Engineer: The target is a DUF5348 domain-containing protein from Paenibacillaceae.

Target sequence: MRKNAFLTYDPSKDQWGVKLRGRWYRMSCGERFGLKIGRTYVGCRLELDTTWYVELPDNTRFILHPRSAYSVSVEA

Starting binder: GEEEEIIEEIFEEIVEEEASGASVSVRRQVLRILLLSLQIFKNAPTAEEFIKQTLDQLKFNAEHNSDDPELVKVINKVIKRGEKVLKKLEQ

Predicted starting complex, target first:
Amino acid sequence: MRKNAFLTYDPSKDQWGVKLRGRWYRMSCGERFGLKIGRTYVGCRLELDTTWYVELPDNTRFILHPRSAYSVSVEA
Amino acid sequence: GEEEEIIEEIFEEIVEEEASGASVSVRRQVLRILLLSLQIFKNAPTAEEFIKQTLDQLKFNAEHNSDDPELVKVINKVIKRGEKVLKKLEQ
Repeated sequence: MRKNAFLTYDPSKDQWGVKLRGRWYRMSCGERFGLKIGRTYVGCRLELDTTWYVELPDNTRFILHPRSAYSVSVEA
Repeated sequence: GEEEEIIEEIFEEIVEEEASGASVSVRRQVLRILLLSLQIFKNAPTAEEFIKQTLDQLKFNAEHNSDDPELVKVINKVIKRGEKVLKKLEQ
């Protein structure tokens, strides 16, 4: 589990991914990771419908804005 | 940091005020939506932009939880409060 990674958007490929050790790795739909809320990470799943968003276990959804970078934790 | 802790306290107060009488699960879910918007705070160039993006998150969640009227009612109260703050910032 790698903390303090950043999830970023690649508009040329319509993909989200994380940069780890100098390489950018695509995050696929359905893939799970931790999203930072305050000082902790909450598990979530990446999804695409009419917009890119993440879904949390309690049915909370969070729209990902293409120009934003999000603090995440991922398995490395 | 220190700014994030202050914003967290403000969000907790907003939920306590606007969700009085709502279930624990509704209050927790609304607070979670607000706390997720803290990531937007780091990227937003202005307070106006931050509030607008937070309102978008609230509206998105109200739309996708339309079968939970208690949740939607609280979300709409928080939206109205955020719209009042936006109006003051535009003066």

Analyst: All structures and binding effects discussed here are computed predictions, not measurements.

Engineer: Is D56E worth making in the binder?

Analyst: Probably, yes; a gain in binding is predicted. In helix 3, D56 only grazes the target's I63. Glutamate packs against it and hydrogen-bonds to the target's H65, so the extra reach seems to help. D56E enters the parent sequence.

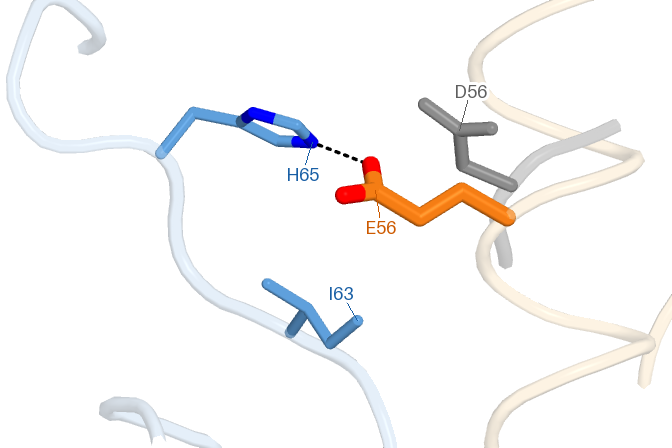
D56E near target I63 and H65, with the old side chain gray, the new one orange and target residues blue. Here and below, any dashes link polar atoms that lie close in one sampled model; the text goes by what most predictions agree on, which may be fewer bonds.

Engineer: How does F60D/E63S alter the interaction?

Analyst: The predicted interaction is diminished, so the parent stays. F60 in helix 3 lies against the target's T51, Y53, R61 and I63. Aspartate keeps I63 and forms a salt bridge with R61, perhaps too little to replace the ring. Binder position 63 makes no stable contact either way, though its effect can't be separated.

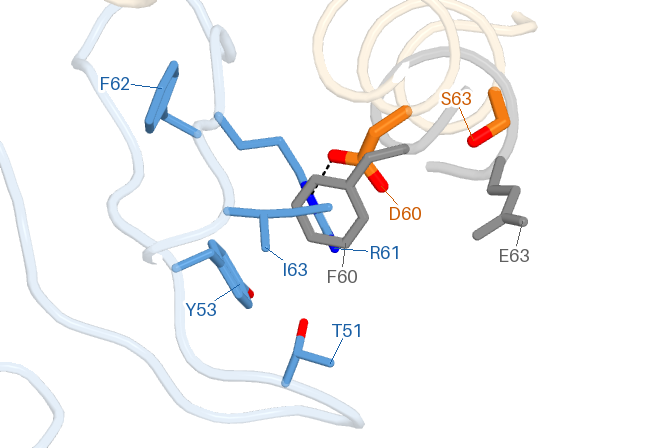
F60D/E63S with target T51, Y53, R61, F62 and I63.

Engineer: How would L35I/H64I change engagement with the target?

Analyst: It weakens sharply in the prediction, and both are dropped. Binder position 35, in helix 2, has no lasting contact before or after. In helix 3, isoleucine still packs against the target's R61 but cannot make histidine's hydrogen bond to it, a possible cause.

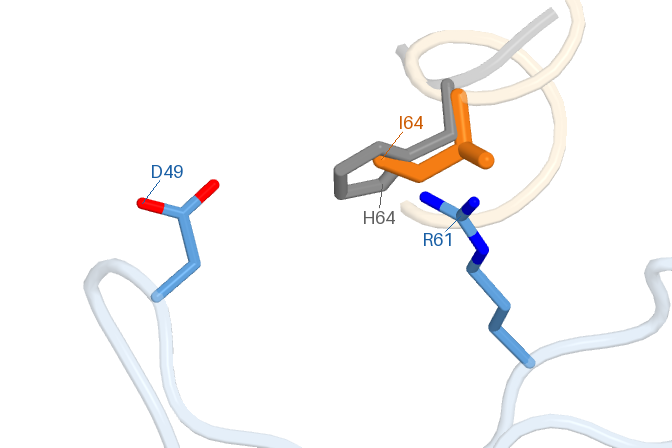
H64I with target D49 and R61.

Engineer: After Q39F/N61D, how well does the binder bind?

Analyst: Probably far less well, and the pair is rejected. In the parent, Q39 in helix 2 rests on the target's I37, and N61 in helix 3 hydrogen-bonds to the backbone of target R61. Neither new side chain can ordinarily donate a hydrogen bond, but the variant has no reliable placement to show what goes wrong.

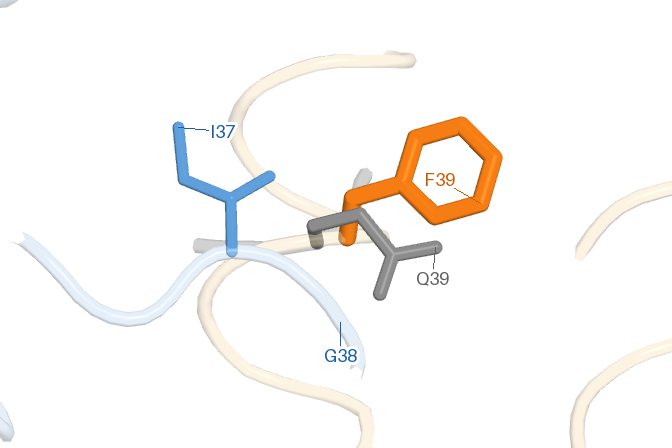
Q39F with target I37 and G38.

Engineer: Would Q29M/S37A be worth keeping?

Analyst: No, predicted binding declines steeply. Both sit in helix 2. Q29 brushes the target's D58, N59 and T60, while methionine packs on T60. Alanine turns the binder's faint S37 contact with target F62 into packing. These closer contacts don't explain the loss.

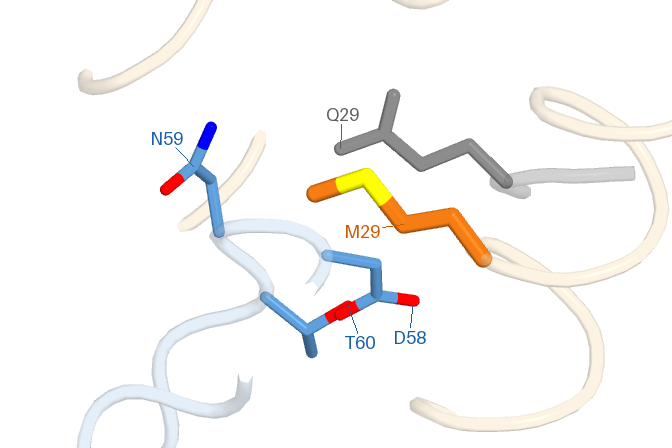
Q29M with target D58, N59 and T60.

Engineer: Is binding preserved with H64I alone?

Analyst: No, it is predicted to be greatly reduced, with no dependable bound arrangement, so the parent stands. This replacement could account for the L35I/H64I result by itself. In this parent, histidine's hydrogen bond to the target's R61 may help hold the binder in place.

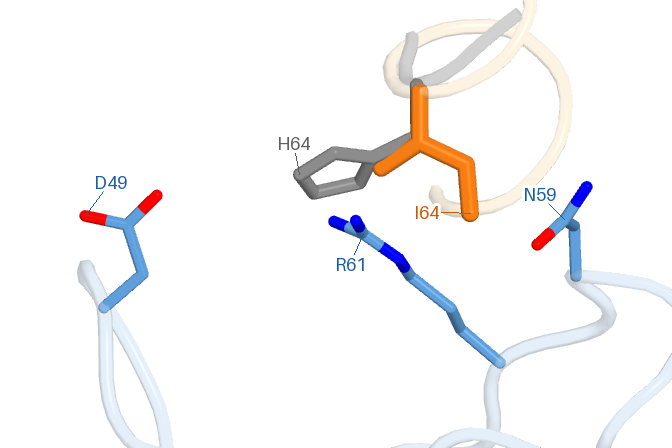
H64I laid onto the earlier design's pose, with target D49, N59 and R61.

Engineer: Is S37A worthwhile on its own?

Analyst: Probably not; binding is predicted to fall a long way, so serine stays. Alanine again packs on the target's F62, and binder Q53 gains a hydrogen bond to target H65, so the contacts offer no explanation. S37A suffices for a large loss, leaving Q29M's own effect unknown.

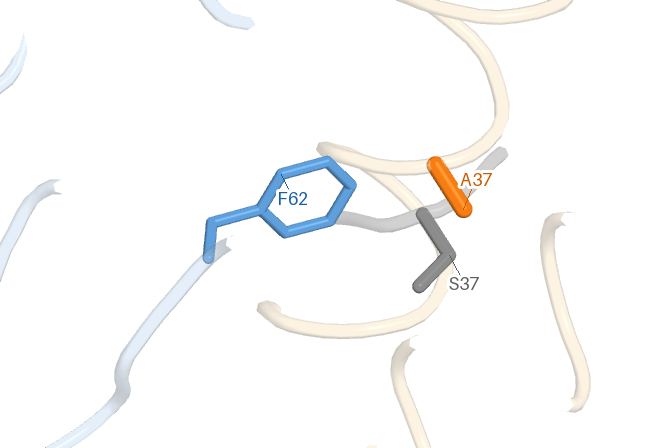
S37A beside target F62.

Engineer: What does Q29E/R32K/L36W do to the interaction?

Analyst: The modelled interaction is much diminished, and all three helix 2 replacements are discarded. Parent R32 packs on the target's L56 and pairs with D58, which Q29 skims, while L36 rests on target I37 and F62. Tryptophan might crowd that patch, or glutamate repel D58, but the variant's position is too uncertain to tell.

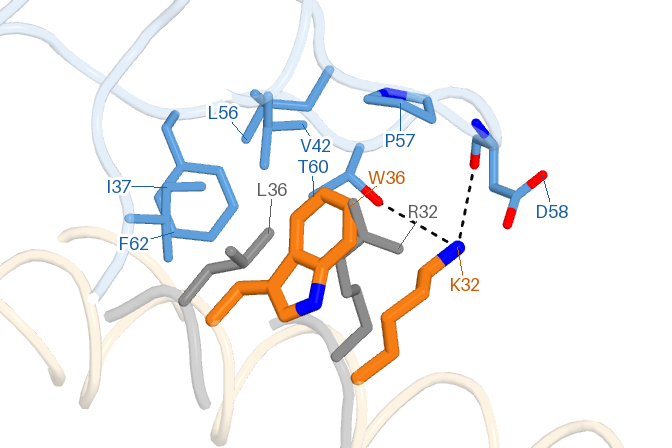
L36W and R32K with target I37, V42, L56, D58 and F62.

Engineer: How would Q53L/F60N affect engagement?

Analyst: It strengthens greatly in the prediction, and this becomes the parent sequence. Position 53 in helix 3 has no steady contact either way, and N60 keeps only the target's I63 from phenylalanine's partners.

The binder also shifts. Its R28 takes over the salt bridge to target D58 from R32, which now packs on target V42, and its Q29 settles on target T60. Binder E56 and Q57 stop packing on I63. The new seating may explain the gain, but neither replacement can take sole credit.

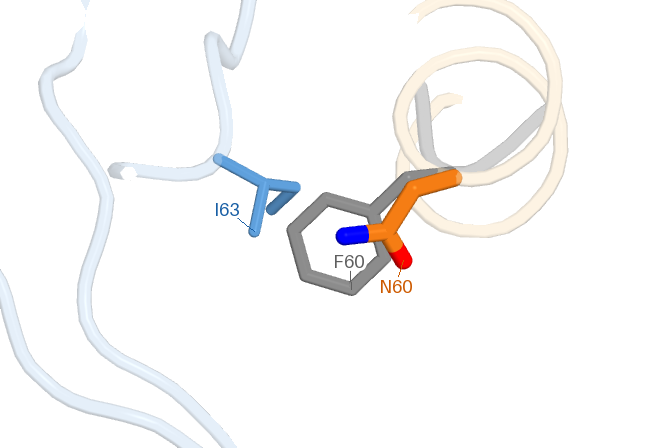
F60N near target I63, with the old binder laid onto the new pose.

Engineer: How well does it bind after D68N?

Analyst: Probably about as well as before, so the parent is unchanged. This binder loop position goes from no stable contact to grazing the target's D58. Its charge seems to matter little so far out on the edge.

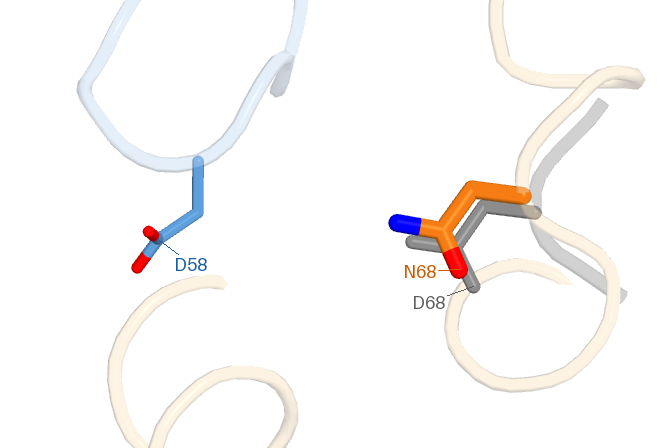
D68N near target D58.

Engineer: Would R32W/L35I/N60D be worth adopting?

Analyst: Not especially; predicted binding barely changes, and the parent stays. Tryptophan keeps arginine's packing on the target's I37 and V42 and adds L56 and P57. Binder position 35 still touches target I37, and position 60 still touches I63. The wider coverage brings no net gain, though the effects could cancel.

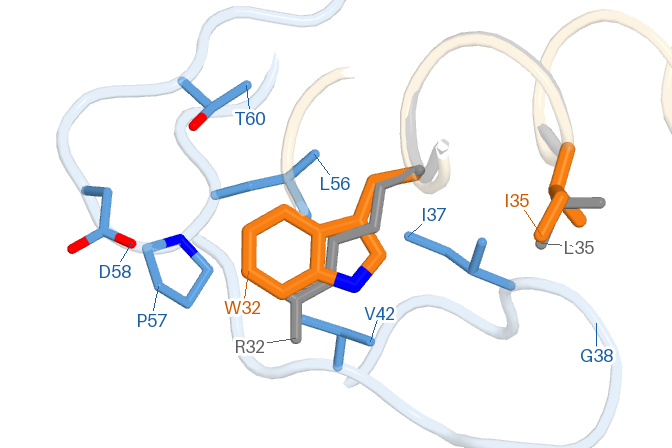
R32W and L35I with target I37, V42, L56 and P57.

Engineer: Does R28K/I33M/H64I preserve binding?

Analyst: It is predicted to be preserved and improved, and all three join the parent sequence. In helix 2, K28 gives up the salt bridge to the target's D58, and M33 keeps target F62 but leaves T60. Binder position 64 trades target T51 and I63 for Y53 and R61. Binder E5 and E8 gain salt bridges to target R39, while Q29 exchanges its bonds to T60 and the D58 backbone for one to the D58 side chain.

H64I was very costly earlier. After the shift, however, histidine no longer bonds to R61, so there may be less to lose. Its own contribution here isn't isolated.

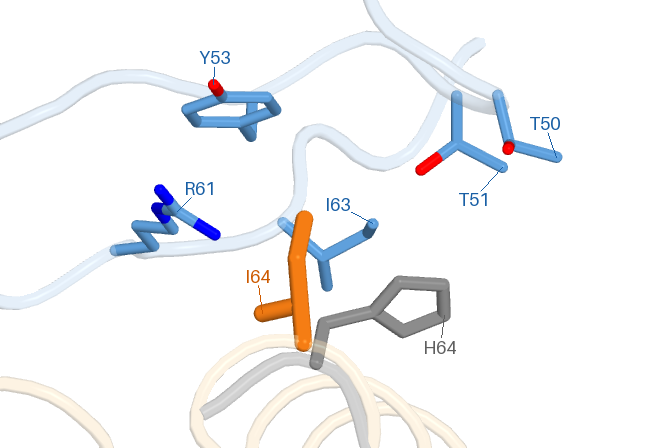
H64I with target T51, Y53, R61 and I63.

Engineer: Is Q29N/Q39H/N65Q worth a try?

Analyst: Probably not; weaker binding is expected, so it is set aside. The shorter N29 bonds to the target's T60 and P57 backbone instead of D58. Q65 in helix 3 keeps asparagine's hold on target R61. H39 loses glutamine's bonds to the target's K36 and G38 backbone and its packing on I37, a plausible cause. Both salt bridges to target R39 also disappear.

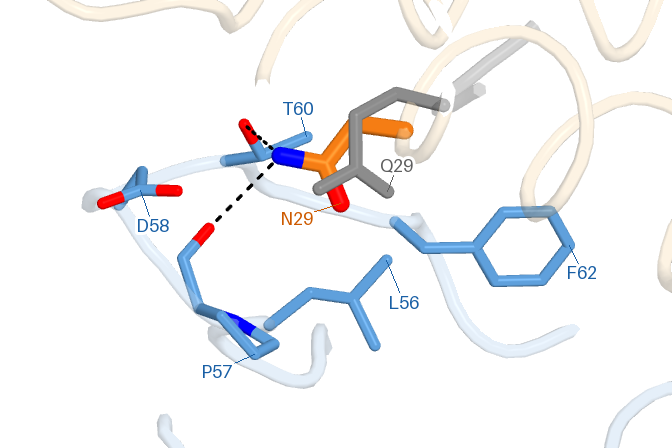
Q29N with target P57, D58 and T60.

Engineer: How does R32L/Q57M/N61Q change the interaction?

Analyst: The computed interaction is severely diminished, with no trustworthy pose, and the parent stands. Its R32 lies across the target's I37, V42 and F62, while Q57 and N61 in helix 3 both hydrogen-bond to the backbone of target I63. Methionine can't replace that bond, and a longer amide may misalign, but the blame can't be assigned.

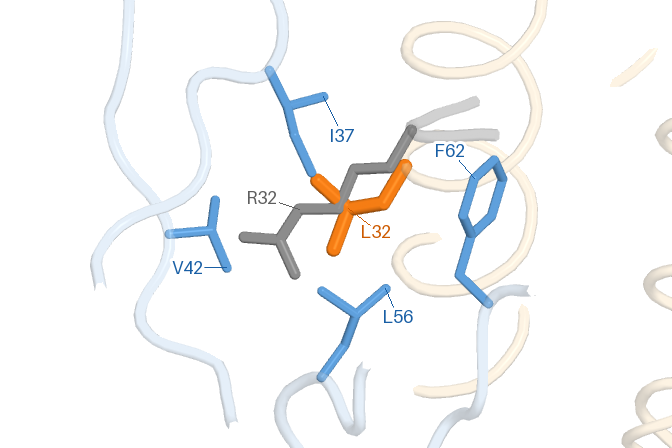
R32L with target I37, V42, L56 and F62.

Engineer: What would Q57A do to engagement?

Analyst: It weakens in the prediction, so glutamine stays. Alanine loses both the backbone bond and the packing at the target's I63, and only brushes H65. The salt bridges to target R39 go too, despite new helix 2 contacts with target I37 and D58. This single replacement suggests that Q57 helps anchor the binder.

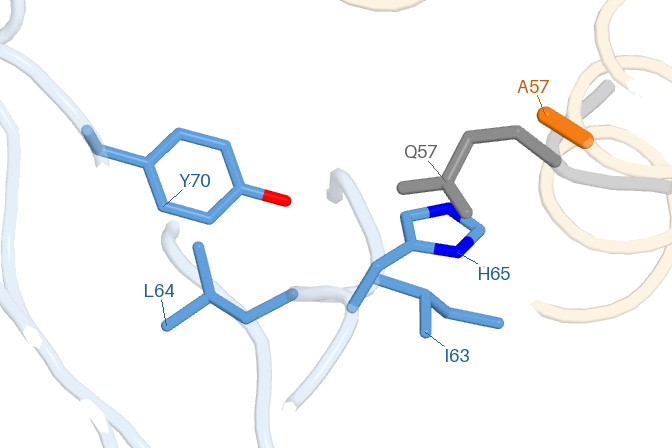
Q57A with target I63, L64, H65 and Y70.

Engineer: After L35S/N61F, how well does it bind?

Analyst: Probably much less well, and neither is kept. Binder position 35 is marginal, skimming the target's I37 before and after. Phenylalanine packs on target F62 but forfeits N61's bond to the I63 backbone, possibly a poor trade at an exposed strand edge. The R39 salt bridges are lost again.

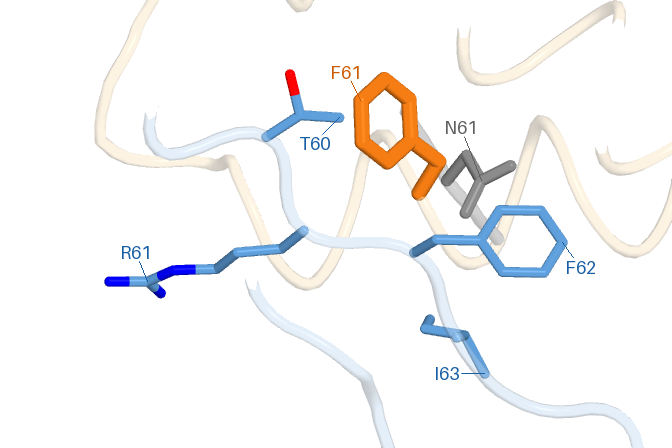
N61F with target T60, R61, F62 and I63.

Engineer: Would E5L/F41A/I64V be worth keeping?

Analyst: No, predicted binding drops heavily. Leucine in helix 1 can't pair with the target's R39, and binder E8 loses its bridge as well. Alanine in helix 2 gives up F41's packing on target H65. Valine retains target Y53 and R61, making the other two likelier culprits.

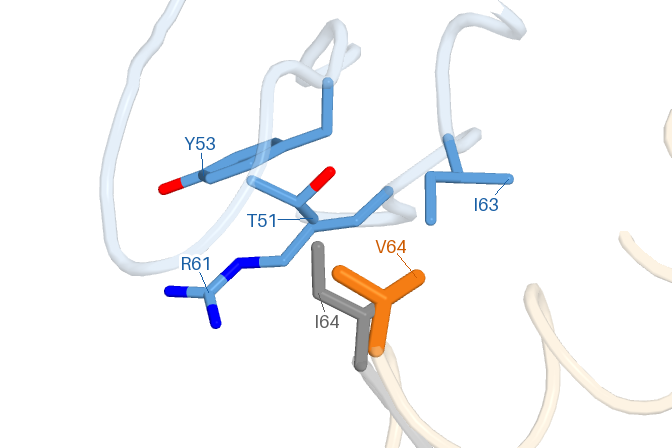
I64V with target T51, Y53, R61 and I63.

Engineer: Is binding preserved in I40M/F41N?

Analyst: No, it is predicted to be reduced, and the parent remains. In helix 2, methionine keeps isoleucine's packing on the target's S68 and Y70, but asparagine loses the ring's contact with H65. The R39 bridges also vanish. Both variants lacking F41 fare worse, which hints at its value without isolating it.

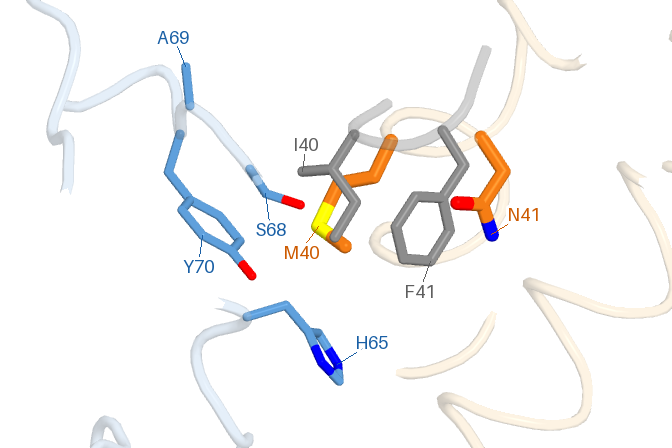
I40M/F41N with target H65, S68, A69 and Y70.

Engineer: Which design comes out best overall?

Analyst: The one carrying R28K/I33M/Q53L/D56E/F60N/H64I. Its predicted binding is far better than the starting binder's, and its interface is modelled with confidence.

Final sequence: GEEEEIIEEIFEEIVEEEASGASVSVRKQVLRMLLLSLQIFKNAPTAEEFIKLTLEQLKNNAEINSDDPELVKVINKVIKRGEKVLKKLEQ

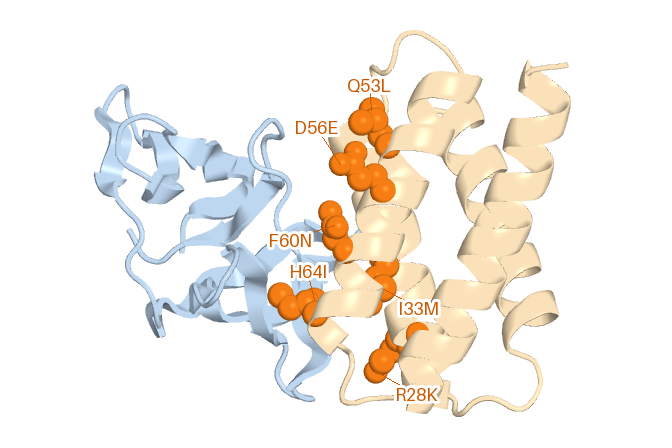
The whole final complex, with the target pale blue, the binder pale orange and side chains that differ from the start as orange spheres.

Engineer: What does this target want from a binder?

Analyst: The predictions favor amides that meet its backbone: binder Q39 at target K36 and G38, Q57 and N61 at I63, and N65 at R61. Q57 has the most direct support.

They also favor sizeable packing side chains: binder R32, M33 and L36 over the target's L35, I37, V42, F62 and Y70, with I40 at S68 and Y70, F41 at H65, and I64 at Y53 and R61. Acidic E5 and E8 complement target R39, Q29 bonds to target D58, and a small polar residue at binder position 60 suits the final pose.

The predictions argue against trading those amides for nonpolar groups, shrinking F41, or introducing S37A, at least in the earlier pose. More contact alone doesn't promise better predicted binding, and H64I shows that a replacement must be judged within its parent sequence.